Side-chain swaps in a minibinder against a bacterial DUF2241 domain-containing protein

The surface that the binder covers on this bacterial DUF2241 domain-containing protein comprises an exposed strand edge, the helix beside it, part of a second strand and several loops. The 64-residue binder pairs its fourth strand with that edge and lays its first helix against the target's helix and nearby loops. All structures and outcomes here are computed rather than measured, and real binding may differ.

Target sequence: MPGETDLARMLATLDVVQRPGRFAFVTGEWPTLAADAAATIHEDEGPTYVVTTEQADAAGAPVDFEAAWLTLTVHSALEAVGLTAAFSAVLGEAGIPCNVLAGYHHDHLLVPADRADEAVSVLRSLAG

Starting binder sequence: SIKEAMRKKAEREAEALEKTFGKPFKKEKGKGSSSSVTLTYPNQTFTVSFDEESIKAVINIKVN

The predicted pose of the binder on its target:
């Protein structure tokens, strides 16, 4: 099924699910984390791994920031834009920092773990 | 290609942010192998980039 290209329709059908657990961002040489990371971002300074806090602790990697992982259930099209700007706007206005990973099928958001319920509420308000 | 389509989506998402928030106080383009743009506003800063290897757009929202 192609993704939604009408922003208003995508917002009206938007829902959010929270992946269980807490997550951390870890950079550097961590071979065990590289194999099992939920996501990897290849930055100019090196890789950043998104892993559970349990995985980071087991590897001995520092945890400076604990995040909740939220996934927007709407399936977005490659050519569709505006969804990220819309939810970024409401999170920004609420003062909630966020890392957005725009995947092929869904957008994924990493927000402070202690702001997760607020972030979910703010995101759901886009649907009306 | 899928990579090219996703790269263009990242660029268009940065443009959509600018349409939503207006003219930033500061707009900086990144360096390196991936294009990035940072849009600085009074209360938040957006950094939009494209990760070539994992083929995804990455948006960071910092609260200022």
């Amino acid at each position: 099924m192609p993704g939604e290209t009408d922003l208003a329709r995508m917002l009206a059908t938007l829902d959010v699910v929270q992946r269980p657990g807490r997550f951390a961002f870890v950079t550097g040489e961590w071979p065990t984390l590289a194999a099992d990371a939920a996501a990897t971002i290849h930055e100019d300074e090196g890789p950043t791994y998104v892993v559970t806090t349990e995985q980071a602790d087991a590897a001995g990697a520092p945890v400076d920031f604990e995040a909740a992982w939220l996934t927007l259930t709407v399936h977005s099209a490659l050519e569709a834009v505006g969804l990220t700007a819309a939810f970024s706007a409401v999170l920004g206005e609420a003062g909630i920092p966020c890392n957005v990973l725009a995947g092929y099928h869904h957008d994924h958001l990493l927000v402070p773990a202690d702001r997760a319920d607020e972030a979910v509420s703010v995101l759901r308000s886009l649907a009306g | 290609s899928i990579k090219e389509a996703m790269r263009k989506k990242a660029e268009r998402e940065a443009e959509a942010l600018e349409k939503t928030f207006g003219k930033p106080f500061k707009k900086e383009k990144g360096k390196g192998s991936s294009s990035s743009v940072t849009l600085t506003y009074p209360n938040q800063t957006f950094t939009v980039s494209f990760d070539e290897e994992s083929i995804k757009a990455v948006i960071n929202i910092k609260v200022n």

Each trial alters the template, the best design so far, and is compared with it. Swapped residues belong to the binder, and the partners they touch belong to the target. Because swaps come in groups, the role of any one can only be inferred.

The first trial changes serine 33 to valine, serine 35 to aspartate and lysine 56 to leucine. Of the two loop serines, Ser33 grazes Asp44 and Ser35 has no lasting partner; Lys56, on the fourth strand, touches Leu101 and hydrogen-bonds to the Thr40 backbone. The variant is predicted to bind much more tightly and becomes the template. Val33 packs against His42, Glu43 and Asp44, with a backbone hydrogen bond to Asp44. Leu56 keeps Leu101, while binder Ser54 takes over the bond to Thr40. Greater burial of nonpolar surface may explain the gain.

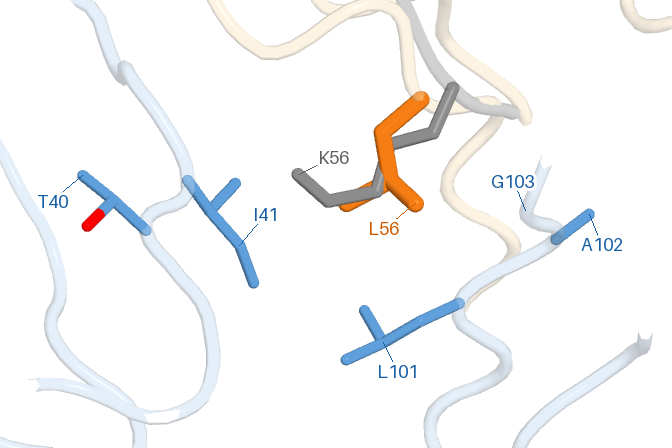
Lysine 56 to leucine near target Thr40 and Leu101, with the old side chain gray, the new one orange and target residues blue. In every panel, a dashed line is a polar contact in that particular model; the discussion ignores those that don't recur across predictions.

The second trial swaps isoleucine 2 to methionine, serine 54 to aspartate and alanine 57 to isoleucine. Ile2, on the helix, touches Tyr104; loop residue Ser54 hydrogen-bonds to Thr40 and His42; Ala57 pairs backbones with Ala102. Predicted affinity is about the same, and the template stays. Ile57 adds packing against Ala102, but Asp54 bonds only to His42 and binder Met6 leaves Gly103 and Tyr104, so gains and losses may cancel.

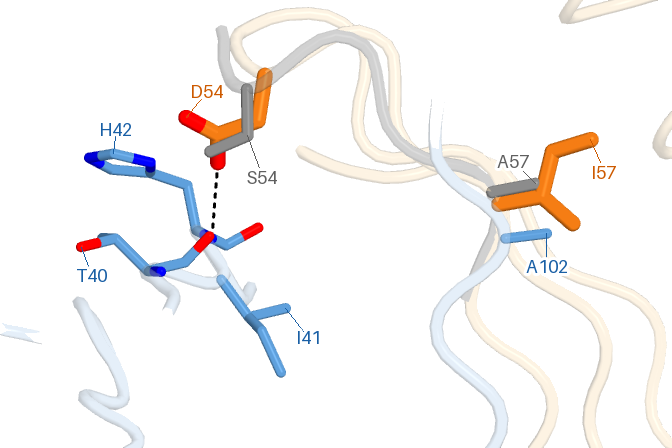
Serine 54 to aspartate and alanine 57 to isoleucine, near target His42 and Ala102.

Next come arginine 12 to tyrosine, glutamate 13 to tyrosine and alanine 57 to tyrosine. From the helix, Arg12 contacts Leu78 and Val81 and Glu13 hydrogen-bonds to Thr84, while Ala57 pairs with Ala102. Predicted affinity decreases sharply. No reliable complex emerges, perhaps because three bulky rings cannot be accommodated.

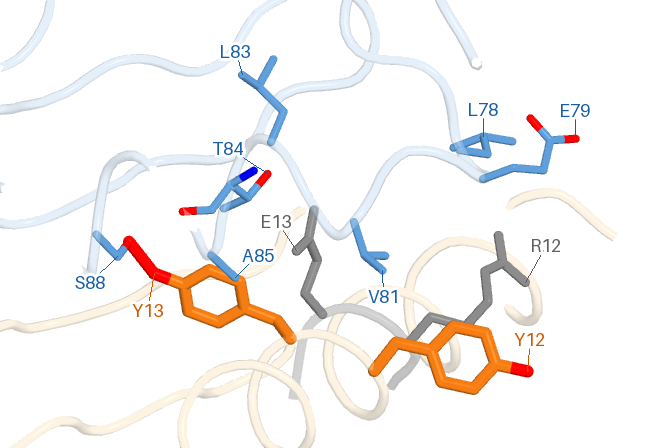
Arginine 12 and glutamate 13 to tyrosine, near target Leu78, Val81 and Thr84.

The fourth trial changes phenylalanine 21 to isoleucine, aspartate 51 to asparagine and leucine 56 to lysine. Phe21 covers Ser88 and Ala89 on the target helix, third-strand Asp51 hydrogen-bonds to His42, and Leu56 touches Leu101. This is expected to be a much weaker binder. Ile21 reaches only Ala89, Asn51 loses the bond to the His42 side chain, and Lys56 leaves Leu101, suggesting a looser fit at all three sites.

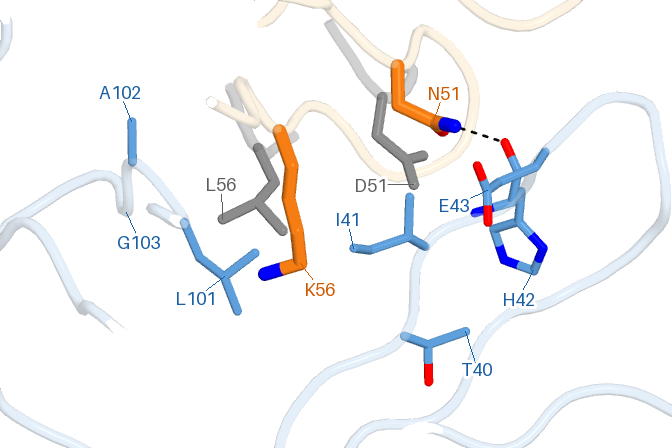
Aspartate 51 to asparagine and leucine 56 to lysine, near target His42 and Leu101.

The fifth trial swaps serine 54 to tyrosine, asparagine 60 to isoleucine and valine 63 to phenylalanine. Ser54 bonds to Thr40 and His42; on the fourth strand, Asn60 bonds to Asn99 and Val63 rests against Gly95, Ile96 and Pro97. The swaps are predicted to weaken binding greatly. The binder's placement becomes uncertain, possibly through lost hydrogen bonds and added bulk.

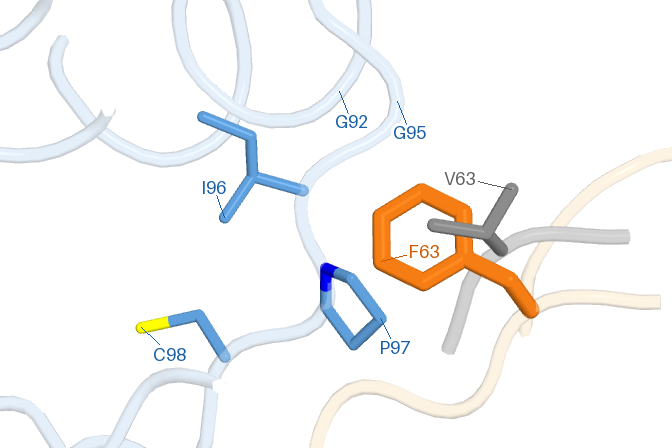
Valine 63 to phenylalanine, near target Gly95, Ile96 and Pro97.

The sixth trial combines isoleucine 2 to tryptophan, methionine 6 to tyrosine and leucine 56 to threonine. Ile2 and Met6 share Tyr104, Met6 also meets Gly103, and Leu56 touches Leu101. The design is predicted to bind far more weakly. Although Tyr6 gains packing and hydrogen bonds, Thr56 loses Leu101, and contacts with Thr40 and His42 thin out. Those losses may outweigh the additions.

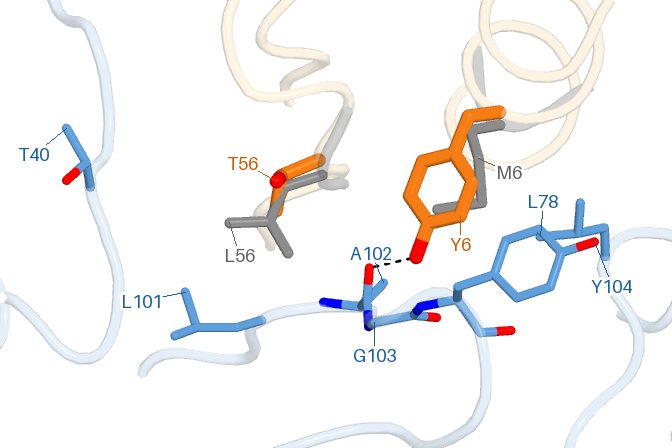
Methionine 6 to tyrosine and leucine 56 to threonine, near target Leu101 and Tyr104.

The seventh trial changes leucine 17 to glutamine, phenylalanine 46 to proline and aspartate 51 to glutamate. The old residues touch Ala85, Ser88 and His42, respectively. Predicted affinity decreases steeply, and no dependable structure results. Proline lacks a backbone amide hydrogen and may disrupt the binder's third strand, while glutamine brings polarity to a nonpolar contact between helices.

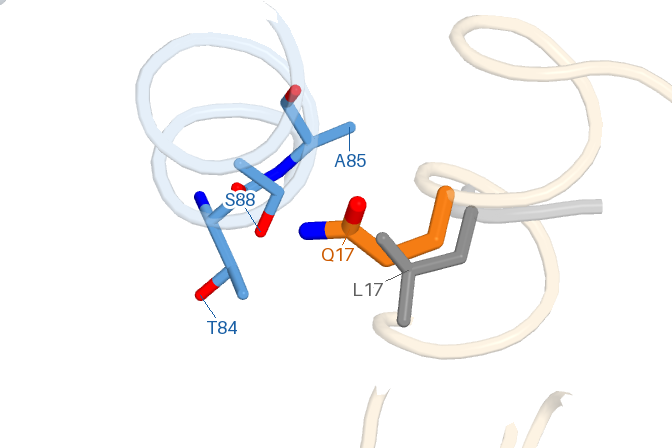
Leucine 17 to glutamine, laid onto the template's pose, near target Ala85.

The eighth trial swaps glutamate 13 to aspartate, serine 34 to glutamine and alanine 57 to valine. Glu13 bonds to Thr84, loop residue Ser34 brushes His42 and Asp44, and Ala57 pairs with Ala102. The result is expected to be a stronger binder and becomes the template. Asp13 packs against Thr84, which now hydrogen-bonds to binder Lys9, while Gln34 and Val57 keep the earlier contacts. These small shifts explain little, though valine's preference for strands may steady the pairing.

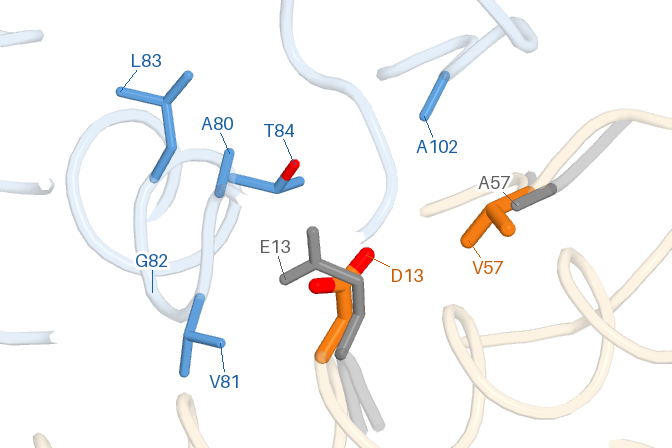
Alanine 57 to valine and glutamate 13 to aspartate, near target Ala102 and Thr84.

The ninth trial brings methionine 6 to asparagine, leucine 17 to tyrosine and valine 33 to isoleucine. Met6 lies against Leu78, Gly103 and Tyr104, Leu17 against Ala85, and Val33 along His42 to Asp44. Binding is predicted to be much weaker, with no clear arrangement of the complex. Asparagine may be too short and polar for its site, and tyrosine too large between the helices.

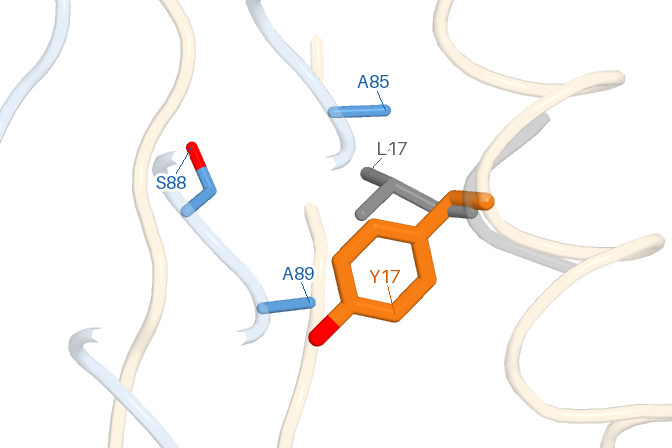
Leucine 17 to tyrosine, near target Ala85, Ser88 and Ala89.

The tenth trial changes phenylalanine 46 to tyrosine, glutamate 53 to serine and isoleucine 59 to arginine. Phe46 skims Ser88, loop residue Glu53 touches His42, and Ile59 both pairs and packs with Val100. Predicted affinity decreases greatly. The binder cannot be placed reliably, plausibly because arginine puts a charge into the nonpolar middle of the strand pairing.

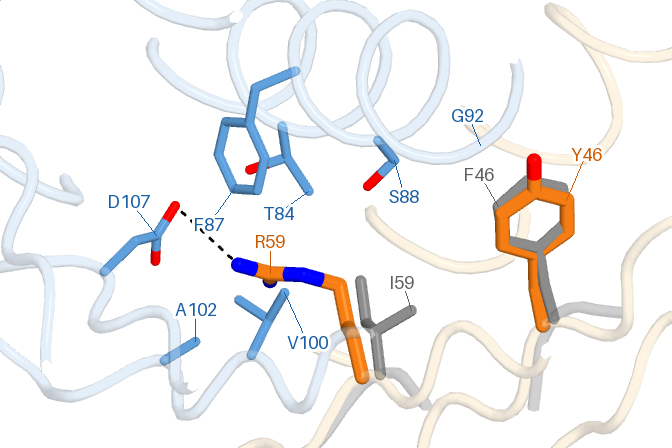
Isoleucine 59 to arginine and phenylalanine 46 to tyrosine, near target Val100 and Ser88.

The eleventh trial swaps isoleucine 2 to valine, glutamate 53 to lysine and valine 63 to phenylalanine. Ile2 touches Tyr104, Glu53 touches His42, and Val63 meets Gly95 and Pro97. The variant is predicted to bind more weakly. Those partners remain and Phe63 adds Gly92 and Ile96, but binder Lys9 and Asp13 both lose Thr84. The ring may shift the binder, although the contacts do not settle the cause.

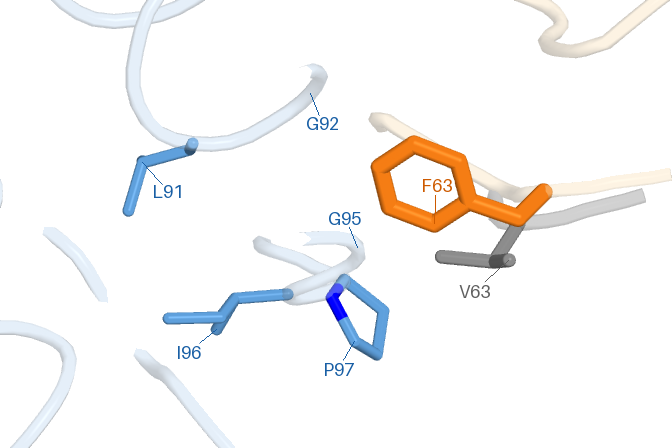
Valine 63 to phenylalanine, near target Gly92, Ile96 and Pro97.

The twelfth trial alters the helix, taking alanine 5 to isoleucine, lysine 9 to leucine and aspartate 13 to threonine. Ala5 grazes Leu78, Lys9 touches Leu78 and bonds to Thr84, and Asp13 rests on Thr84. A much weaker binder is expected. Ile5 and Leu9 pack against Leu78 and Thr13 keeps Thr84, but the hydrogen bond disappears. Extra nonpolar contact may not make up for removing two charged side chains.

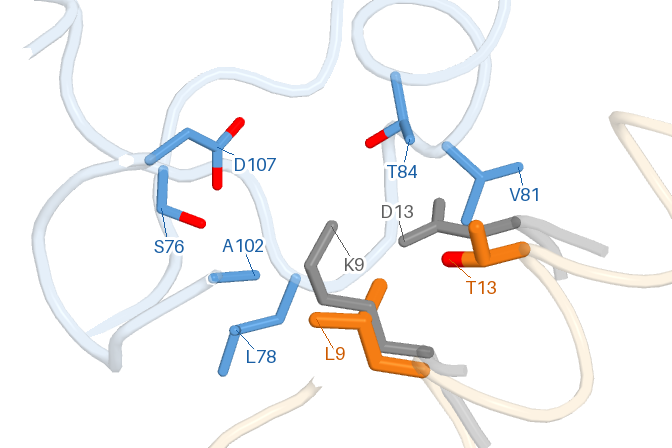
Lysine 9 to leucine and aspartate 13 to threonine, near target Leu78 and Thr84.

The thirteenth trial changes isoleucine 2 to glycine, methionine 6 to glutamine and isoleucine 61 to phenylalanine. Ile2 and Met6 cover the Tyr104 region, while Ile61 touches Ser88 and pairs with Cys98. Together the swaps are predicted to weaken binding severely. Gly2 scarcely reaches Tyr104, and Gln6 trades packing for hydrogen bonds to the target backbone. Phe61 keeps Cys98 but leaves Ser88 for Leu91, Gly92 and Pro97. Lost nonpolar cover around Tyr104 is one likely cost.

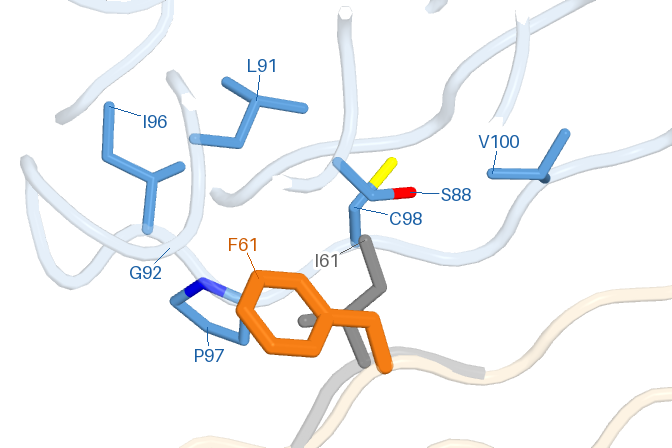
Isoleucine 61 to phenylalanine, near target Ser88, Leu91 and Cys98.

The fourteenth trial swaps glutamine 34 to proline, leucine 56 to methionine and isoleucine 59 to glutamine. Gln34 brushes His42 and Asp44, Leu56 in this template only skims Thr40, Ala102 and Gly103, and Ile59 sits against Val100. Predicted affinity decreases sharply, leaving no trustworthy structure. As with arginine, a polar residue at position 59 may be costly to bury.

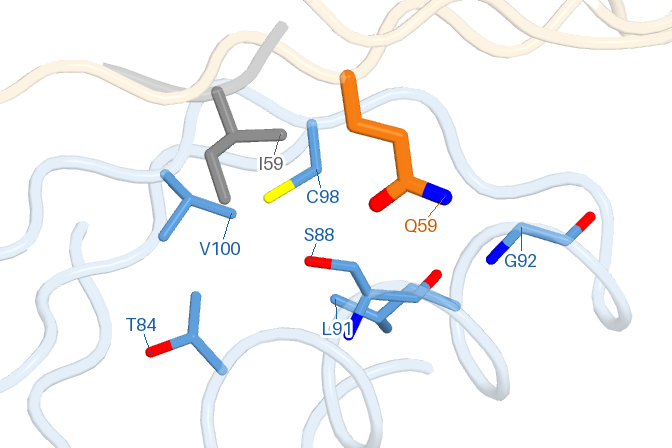
Isoleucine 59 to glutamine, laid onto the template's pose, near target Val100.

The fifteenth trial combines isoleucine 2 to tryptophan, lysine 9 to tyrosine and leucine 56 to tyrosine. Ile2 meets Tyr104, Lys9 spans Leu78 and Thr84, and Leu56 lightly touches Thr40, Ala102 and Gly103. The design is predicted to bind much more weakly. Its position on the target is unresolved, so crowding by the rings is only a possibility.

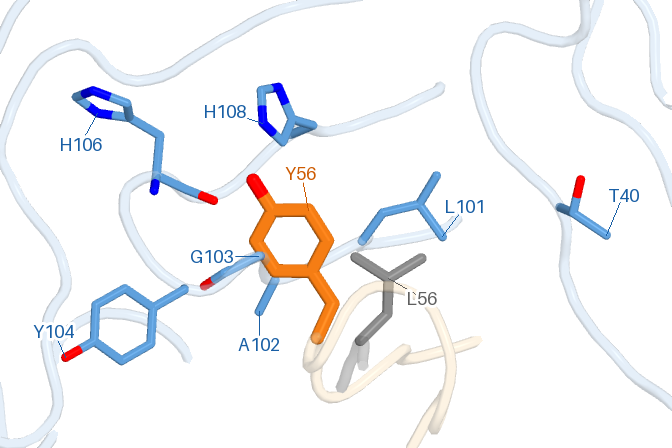
Leucine 56 to tyrosine, near target Thr40, Leu101 and Gly103.

The sixteenth trial changes aspartate 13 to glutamate, alanine 16 to glycine and valine 63 to isoleucine. Asp13 touches Thr84, Ala16 grazes Gly82 and Ala85, and Val63 meets Gly95 and Pro97. Predicted affinity increases, and this variant becomes the template. Glu13 takes over the Thr84 hydrogen bond from binder Lys9, despite approaching the like-charged target Asp107, and Ile63 adds Ile96. Binder Thr20 and Phe21 gain packing against the target helix, perhaps because glycine lets the helices sit closer.

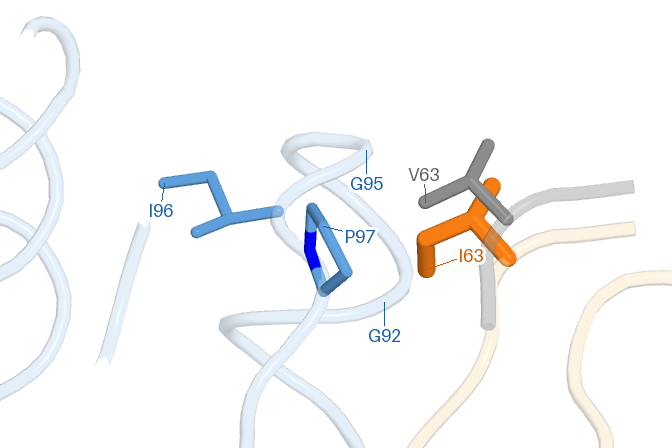
Valine 63 to isoleucine, near target Gly95, Ile96 and Pro97.

The seventeenth trial swaps methionine 6 to glutamine, glutamate 53 to aspartate and isoleucine 63 to valine. Met6 covers Gly103 and Tyr104, Glu53 hydrogen-bonds to His42, and Ile63 lies along Gly95 to Pro97. This is expected to be a weaker binder. Val63 keeps the same partners, but Gln6 exchanges its packing for a bond to the Ala102 backbone, and the shorter Asp53 touches His42 without bonding. Either loss could contribute.

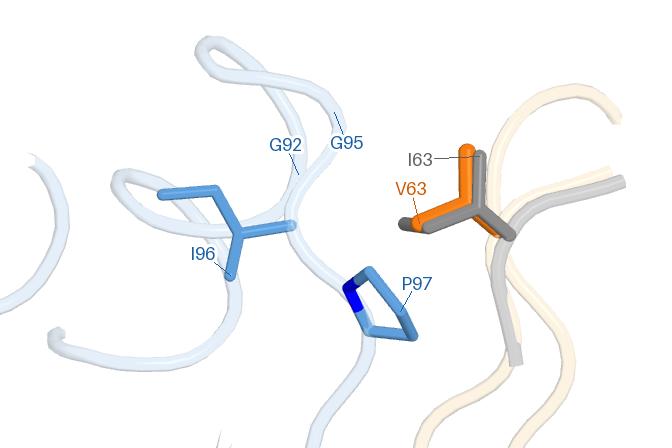
Isoleucine 63 to valine, near target Gly95, Ile96 and Pro97.

The eighteenth trial changes glutamate 13 to arginine, phenylalanine 46 to proline and valine 57 to methionine. Glu13 bonds to Thr84 near target Asp107, Phe46 touches Ser88, and Val57 pairs and packs with Ala102. The swaps are predicted to weaken binding greatly. Arg13 keeps Thr84 and forms a salt bridge with Asp107, and Met57 keeps Ala102. However, Pro46 loses Ser88, and binder Asn43 and Gln44 lose Gly92, suggesting that a distorted third strand outweighs the new charge pair.

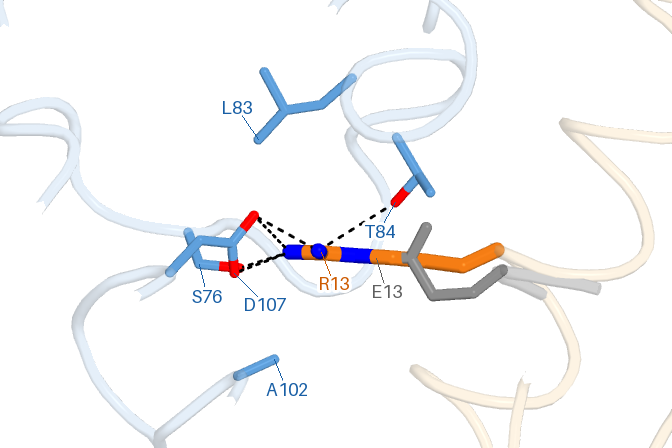
Glutamate 13 to arginine, near target Thr84 and Asp107.

The best design overall comes from the sixteenth trial and is predicted to bind much more tightly than the starting binder. It carries Gly16, Val33, Gln34, Asp35, Leu56, Val57 and Ile63, with position 13 restored to glutamate.

Final binder sequence: SIKEAMRKKAEREAEGLEKTFGKPFKKEKGKGVQDSVTLTYPNQTFTVSFDEESILVVINIKIN

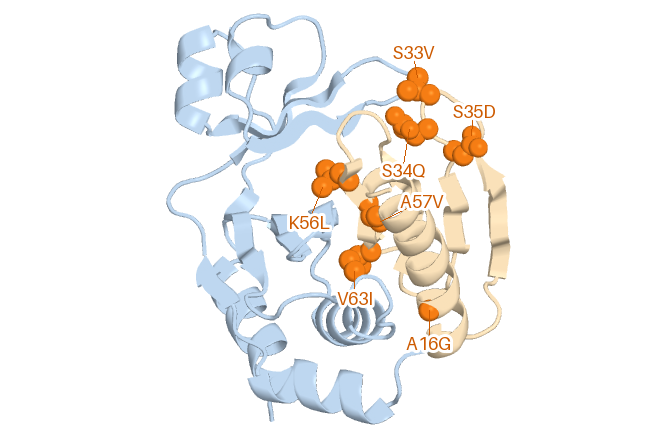
The final complex, with the target pale blue, the binder pale orange and side chains that differ from the start as orange spheres.

The predictions favor a binder strand that pairs with target Cys98, Val100 and Ala102 and carries branched nonpolar side chains: leucine at 56, valine at 57 and isoleucine at 59, 61 and 63. On the binder helix, they favor nonpolar Ile2 and Met6 over target Tyr104, Leu17 and Phe21 against the target helix, and a charged side chain at 9 or 13 that hydrogen-bonds to target Thr84. Around target His42, the preferred binder combines packing from Val33 with hydrogen bonds from Asp51, Glu53 and Ser54.

Although no swap is tested alone, the predictions argue against polar residues at binder positions 6 and 59, proline at 46, replacing Leu17 or Leu56, and new aromatic rings along the helix or pairing strand. Added contacts or a new salt bridge are no assurance of higher predicted affinity when the same design gives up existing packing and hydrogen bonds.